The target is the glycerol operon regulatory protein from Eubacteriales.

Target sequence: MENSKPSEKKSSHVQSVERALLLIELLAKEDSEMTLTEIATRLNWPKSTVYGLISTLRDYRYVDQSEETGCYRLGIRFFELGNQIGHSWDIRSIAKPFMQKLNNQLGDMIQLATEDQGEVLYLDKIDSNHLIRIVSEIGRRLPMHCSGLGKSILAYLPAGKVKQIMRQHGMHSFTERTITTLPALLKELEQIRSQGYAVDDQEVMMGLRCVAAPIFDSRGQVKYAVSVSGLCSQMNGERMERVIVLVKETADSISSAMGYRKPQQN

Starting nanobody, numbered sequentially along the chain: EVQLVESGGGLVQAGGSLRLSCAASGFTFSDEAMGWYRQAPGKQRVVVASIISDGSTSYPDSVKGRFTISRDNAKNTVYLQMNSLKPEDTAVYYCAKGLVLPGQRGHWGQGTQVTVSS

All structures and effects on binding described here are computed predictions, not measurements.

## Design 1

Q: Do A33D and G103N together hurt or help the binder's predicted binding to the target?

A: They help. In CDR1, A33 has no steady contact, whereas D33 rests against target I132 and R133 and hydrogen-bonds to the R133 backbone. In CDR3, position 103 only grazes the target as either residue. The new hydrogen bond is a plausible source of the gain, though this design cannot separate the two changes. Both carry forward into the parent sequence, the best design so far, on which the next changes are made.

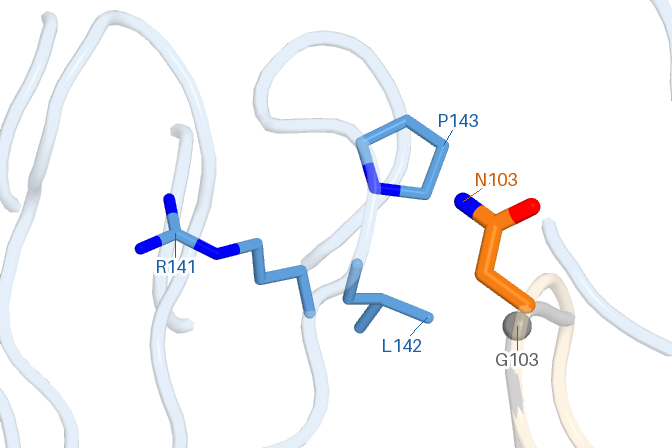
G103N beside target R141, L142 and P143, with the old side chain gray, the new one orange and target residues blue. Throughout, dashed lines are the polar contacts of just the one model drawn; the description keeps to bonds found in a majority of the models.

## Design 2

Q: How is predicted binding affected by L101D and G106A?

A: Very negatively, and the parent sequence stays as it is. L101 in CDR3 lies against target I134 and shares a backbone hydrogen bond with V135, while binder G106 hardly reaches the target. The variant cannot be placed reliably on the target. Burying a charge at a hydrophobic site is a likely cause, although losing glycine's flexibility may also matter.

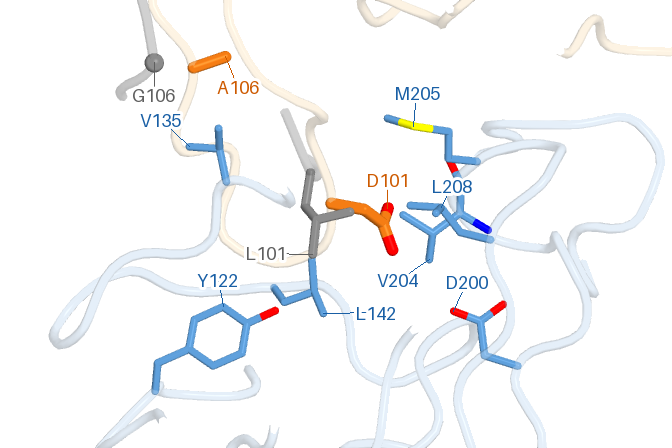
L101D and G106A overlaid on the parent's pose, near target Y122, V135, L142 and M205.

## Design 3

Q: Do E32R and S53Y strengthen the binding of the binder to the target?

A: Yes, they are predicted to strengthen it, and both join the parent sequence. S53 in CDR2 only brushes target L131, but the larger Y53 packs against both L131 and I132, hydrophobic partners that suit an aromatic ring. Binder S58 also gains packing with target M206. In CDR1, E32 lies against target R133, and R32 puts a like charge near it. That looks unfavorable, so the tyrosine is the likelier contributor, but neither change is tested alone.

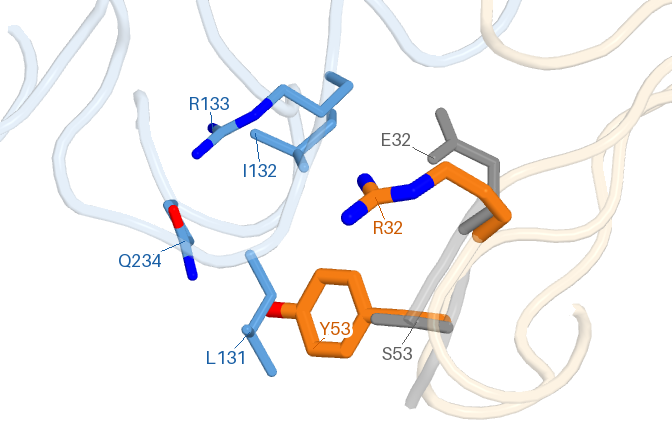
S53Y and E32R with target L131, I132, R133 and Q234.

## Design 4

Q: Does the variant with G98Y and R105G weaken or strengthen the binder's association with the target?

A: It greatly weakens the predicted association, and both CDR3 changes are dropped. R105 forms a salt bridge with target D31 and a backbone hydrogen bond to E137, while binder G98 just skims target R133 and V135. No dependable complex emerges for the variant. Glycine cannot keep the salt bridge, and tyrosine may crowd the loop, so either could be responsible.

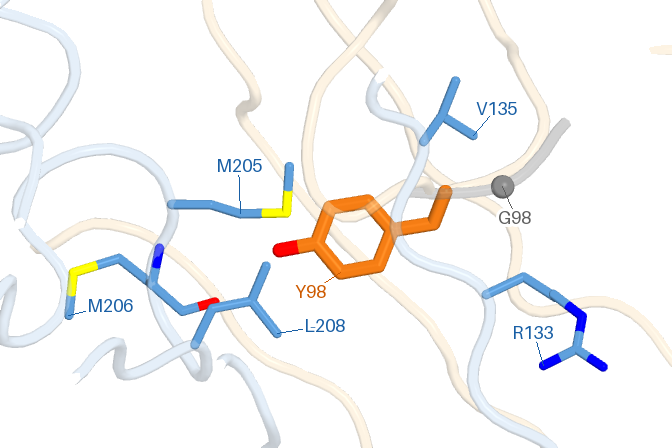
G98Y overlaid on the parent's pose, near target R133, V135, M205, M206 and L208.

## Design 5

Q: Does the reversal N103G hurt or help predicted binding?

A: Neither, so the parent sequence keeps N103. Both residues make only glancing contact around target R140 and R141. Binder P60 loses its packing with target M206 at no evident cost. The result suggests that A33D supplies most of the gain in design 1.

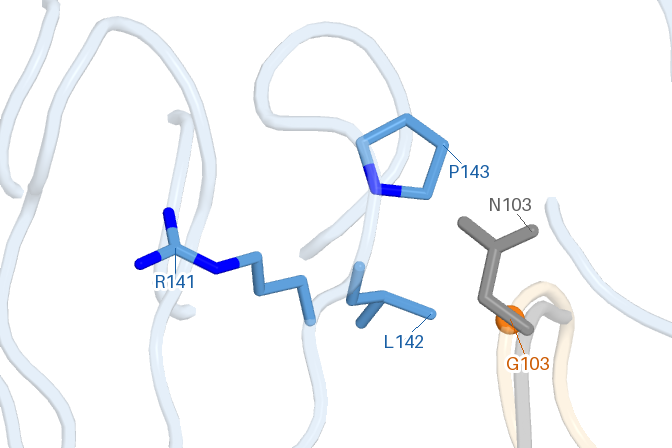
N103G beside target R141, L142 and P143.

## Design 6

Q: How is modelled binding affected by Y59R?

A: It isn't, really, and the change is not kept. This CDR2 position scarcely meets target M206 as either tyrosine or arginine, which probably explains its tolerance. A hydrogen bond appears between binder Y53 and target Q234, but brings no clear overall benefit.

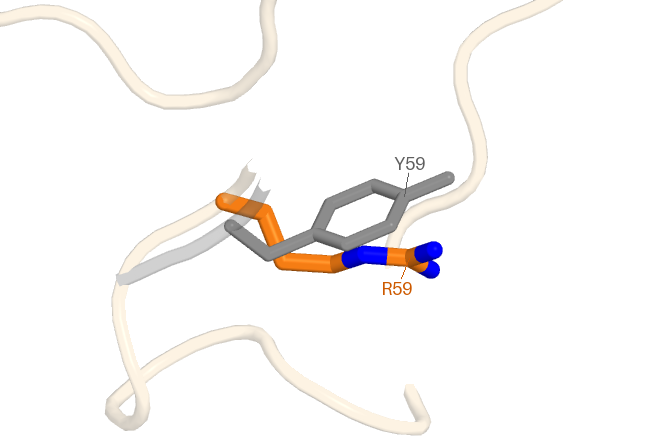
Y59R, with no target residue close enough to be drawn.

## Design 7

Q: Does L99Y strengthen the binding of the binder to the target?

A: No, predicted binding gets weaker, and L99 stays. This CDR3 leucine nestles among target I132, M205 and L208, and its backbone hydrogen-bonds with those of R133 and V135. Tyrosine keeps the bonds but trades I132 for I134 and L231. Elsewhere, binder I52 picks up target I132, binder L101 picks up target M205, and binder S58 loses target M206. These contacts do not clearly explain the decline, though a bulky ring with a polar tip may fit the hydrophobic site less well.

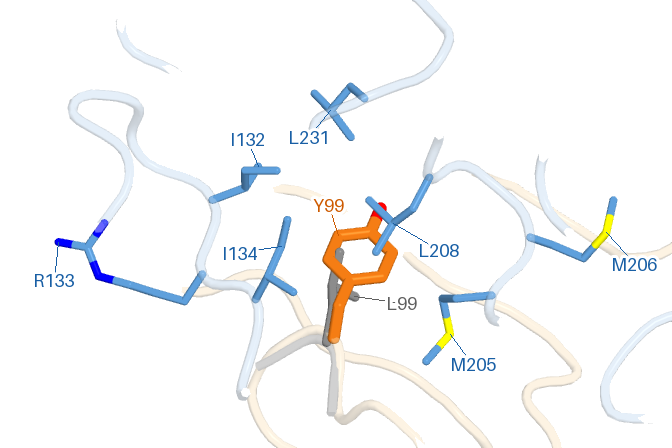
L99Y among target I132, I134, M205, L208 and L231.

## Design 8

Q: Does the variant with Y53F and N103G weaken or strengthen the association?

A: It weakens the computed association and is set aside. F53 lies against target L131 and I132 just as Y53 does, and position 103 remains marginal. Since N103G alone is neutral in the same parent sequence, the missing tyrosine hydroxyl is the probable cause. It might reach target Q234, as design 6 suggests, but that bond is not established in the parent sequence, so the reason is uncertain.

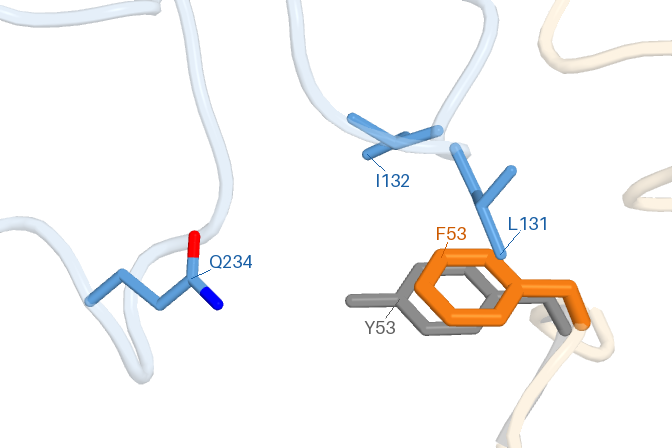
Y53F with target L131, I132 and Q234.

## Design 9

Q: Is Y59F expected to hurt or help binding?

A: Neither, and the parent sequence retains Y59. Both rings sit at the fringe of target M206. Together with Y59R, this suggests that the interface depends on neither the hydroxyl nor the ring at this position.

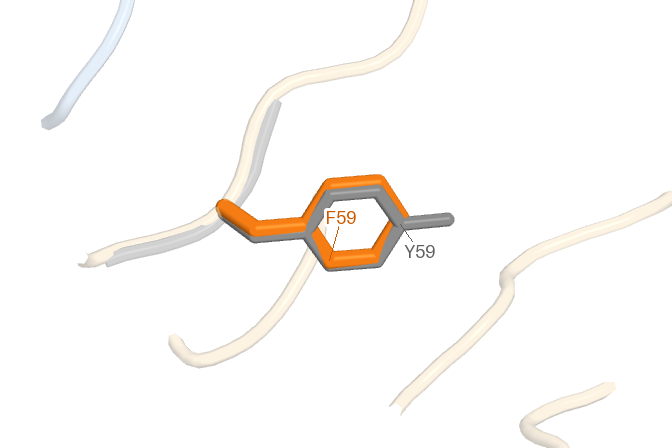
Y59F, with no target residue near enough to show.

## Design 10

Q: How is predicted binding affected by Q104T and R105W?

A: Very negatively, so neither is kept. Q104 in CDR3 lies along target V135, S136 and R140 and hydrogen-bonds to the backbones of E137 and R141. The variant has no trustworthy bound structure to inspect. Threonine may be too short to make those bonds, and tryptophan cannot replace the salt bridge from binder R105 to target D31.

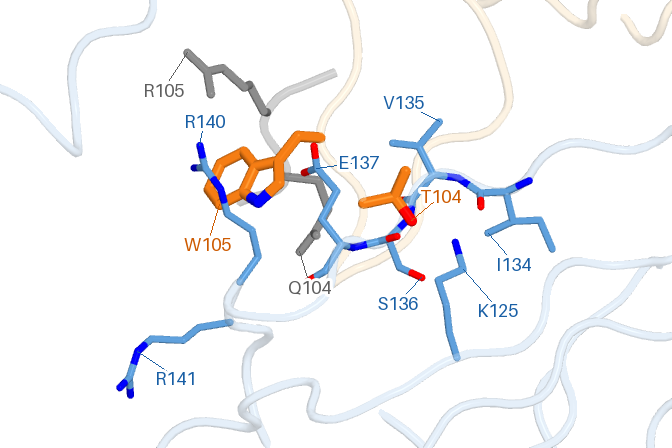
R105W and Q104T overlaid on the parent's pose, near target V135, S136, E137, R140 and R141.

## Design 11

Q: Do Q104G and R105S strengthen binding to the target?

A: No, predicted binding gets much weaker, and the parent sequence is unchanged. Again the binder finds no reliable placement. Small replacements fare badly just as the bulkier pair does, which points to the loss of the original interactions more than to crowding. The separate shares of Q104 and R105 remain unknown.

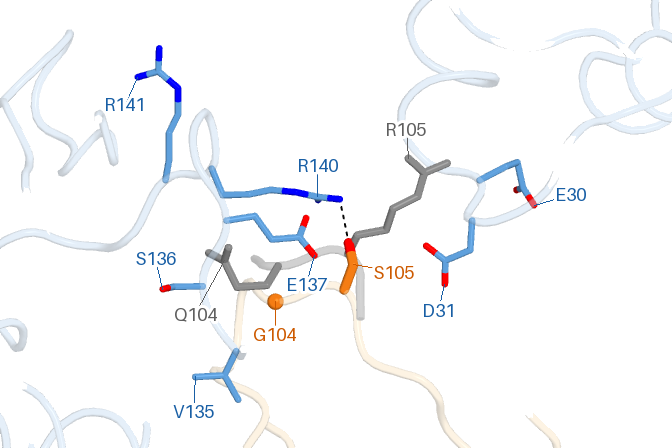
R105S and Q104G near target D31, S136, E137, R140 and R141.

## Design 12

Q: Does the variant with L99V and P102V weaken or strengthen the association?

A: It sharply weakens the modelled association and is discarded. In the parent sequence, L99 contacts target I132, M205 and L208, while P102, also in CDR3, sits against target L142, F174 and V204. The variant's contacts are too uncertain to read. Valine is still hydrophobic, but it has less reach than leucine and lacks proline's ring, so poorer filling and a looser loop are both possible causes.

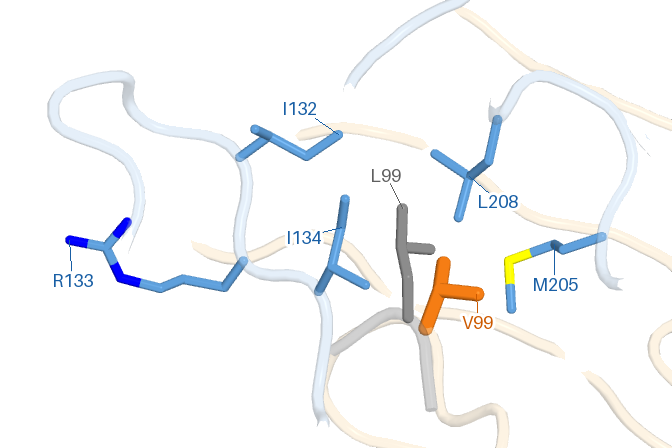
L99V overlaid on the parent's pose, among target I132, R133, I134, M205 and L208.

## Design 13

Q: Does S58I hurt or help predicted binding?

A: It helps, and I58 enters the parent sequence. In CDR2, serine touches target M206, whereas isoleucine covers both M206 and G207. A larger nonpolar side chain plausibly suits the methionine better. The gain comes even though binder P60 loses its packing with target M206, as does binder L99 with target L208.

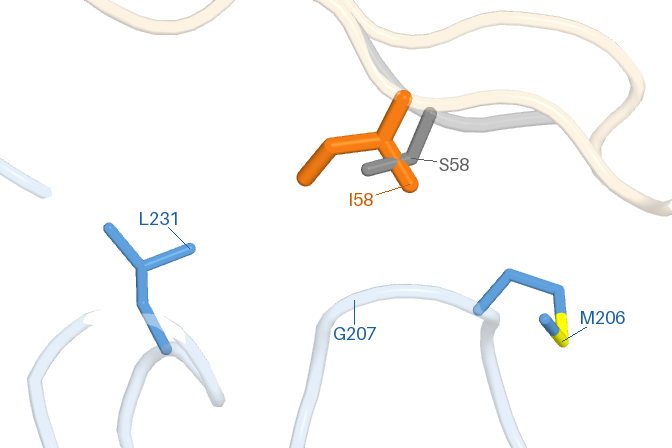
S58I with target M206, G207 and L231.

## Design 14

Q: How is computed binding affected by P102Y?

A: Negatively, so P102 stays. Tyrosine keeps contact with target L142 and F174 but exchanges V204 for P143. Binder N103 gains a hydrogen bond to the target R141 backbone, yet binder V46 and L99 lose packing with target F174 and M205, respectively. Target E176 also loses a hydrogen bond from binder S62 and has the like charge of binder D61 nearby. The large ring seems to unsettle the surrounding interface.

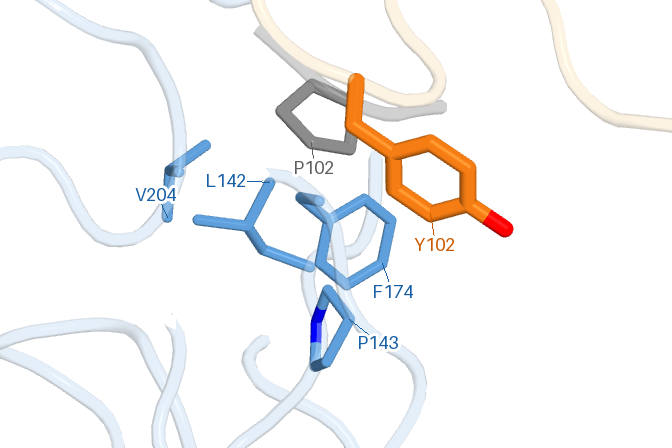
P102Y with target L142, P143, F174 and V204.

## Design 15

Q: Do I58L and L99I strengthen the binding of the binder to the target?

A: No, binding is predicted to weaken, and neither is kept. L58 retains target G207 but loses M206. I99 preserves the backbone hydrogen bonds and the contacts with target I132 and M205, while swapping I134 for L208. Both changes conserve size and hydrophobicity, so side-chain branching appears to matter at one or both positions.

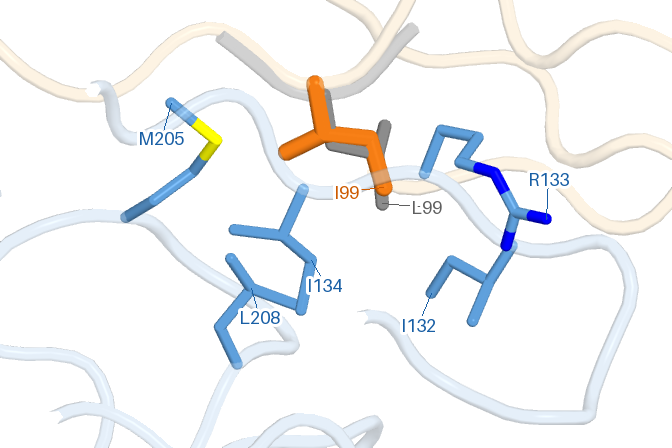
L99I among target I132, R133, I134, M205 and L208.

## What the predictions favor

The best overall is design 13, which carries E32R, D33 from the A33D change, S53Y, S58I and G103N. Its interface is confidently modelled, and its predicted binding is far better than that of the starting nanobody.

Final sequence: EVQLVESGGGLVQAGGSLRLSCAASGFTFSDRDMGWYRQAPGKQRVVVASIIYDGSTIYPDSVKGRFTISRDNAKNTVYLQMNSLKPEDTAVYYCAKGLVLPNQRGHWGQGTQVTVSS

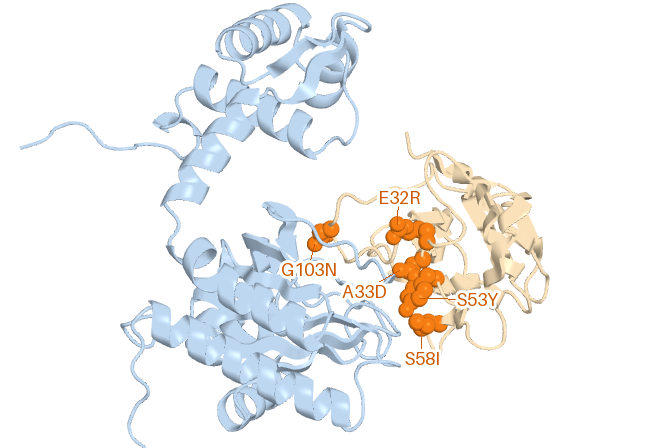
The whole final complex, with the target pale blue, the binder pale orange and side chains that differ from the start as orange spheres.

The predictions favor a CDR3 that pairs its backbone with target R133 and V135 and presents closely fitting hydrophobic side chains: leucine at 99 and 101, and proline at 102. Beside them, Q104 supplies hydrogen bonds to the target backbone, and R105 offers a positive charge to target D31. Untested framework contacts add to this, with binder Y37 and V47 on target M205, binder Q44 and V46 on target F174, and binder S62 bonded to target E176.

The gains appear to come from CDR1 and CDR2. Isoleucine at 58, against target M206 and G207, is the only improvement shown alone. Aspartate at 33, bonding to the target R133 backbone, and tyrosine at 53, covering target L131 and I132, are likely contributors. Binder positions 59 and 103 tolerate the replacements tried.

The predictions disfavor tyrosine at 99 or 102 and probably phenylalanine at 53. The paired changes also argue against a charge at 101, bulk at 98, replacing Q104 or R105, and treating leucine, isoleucine and valine as interchangeable.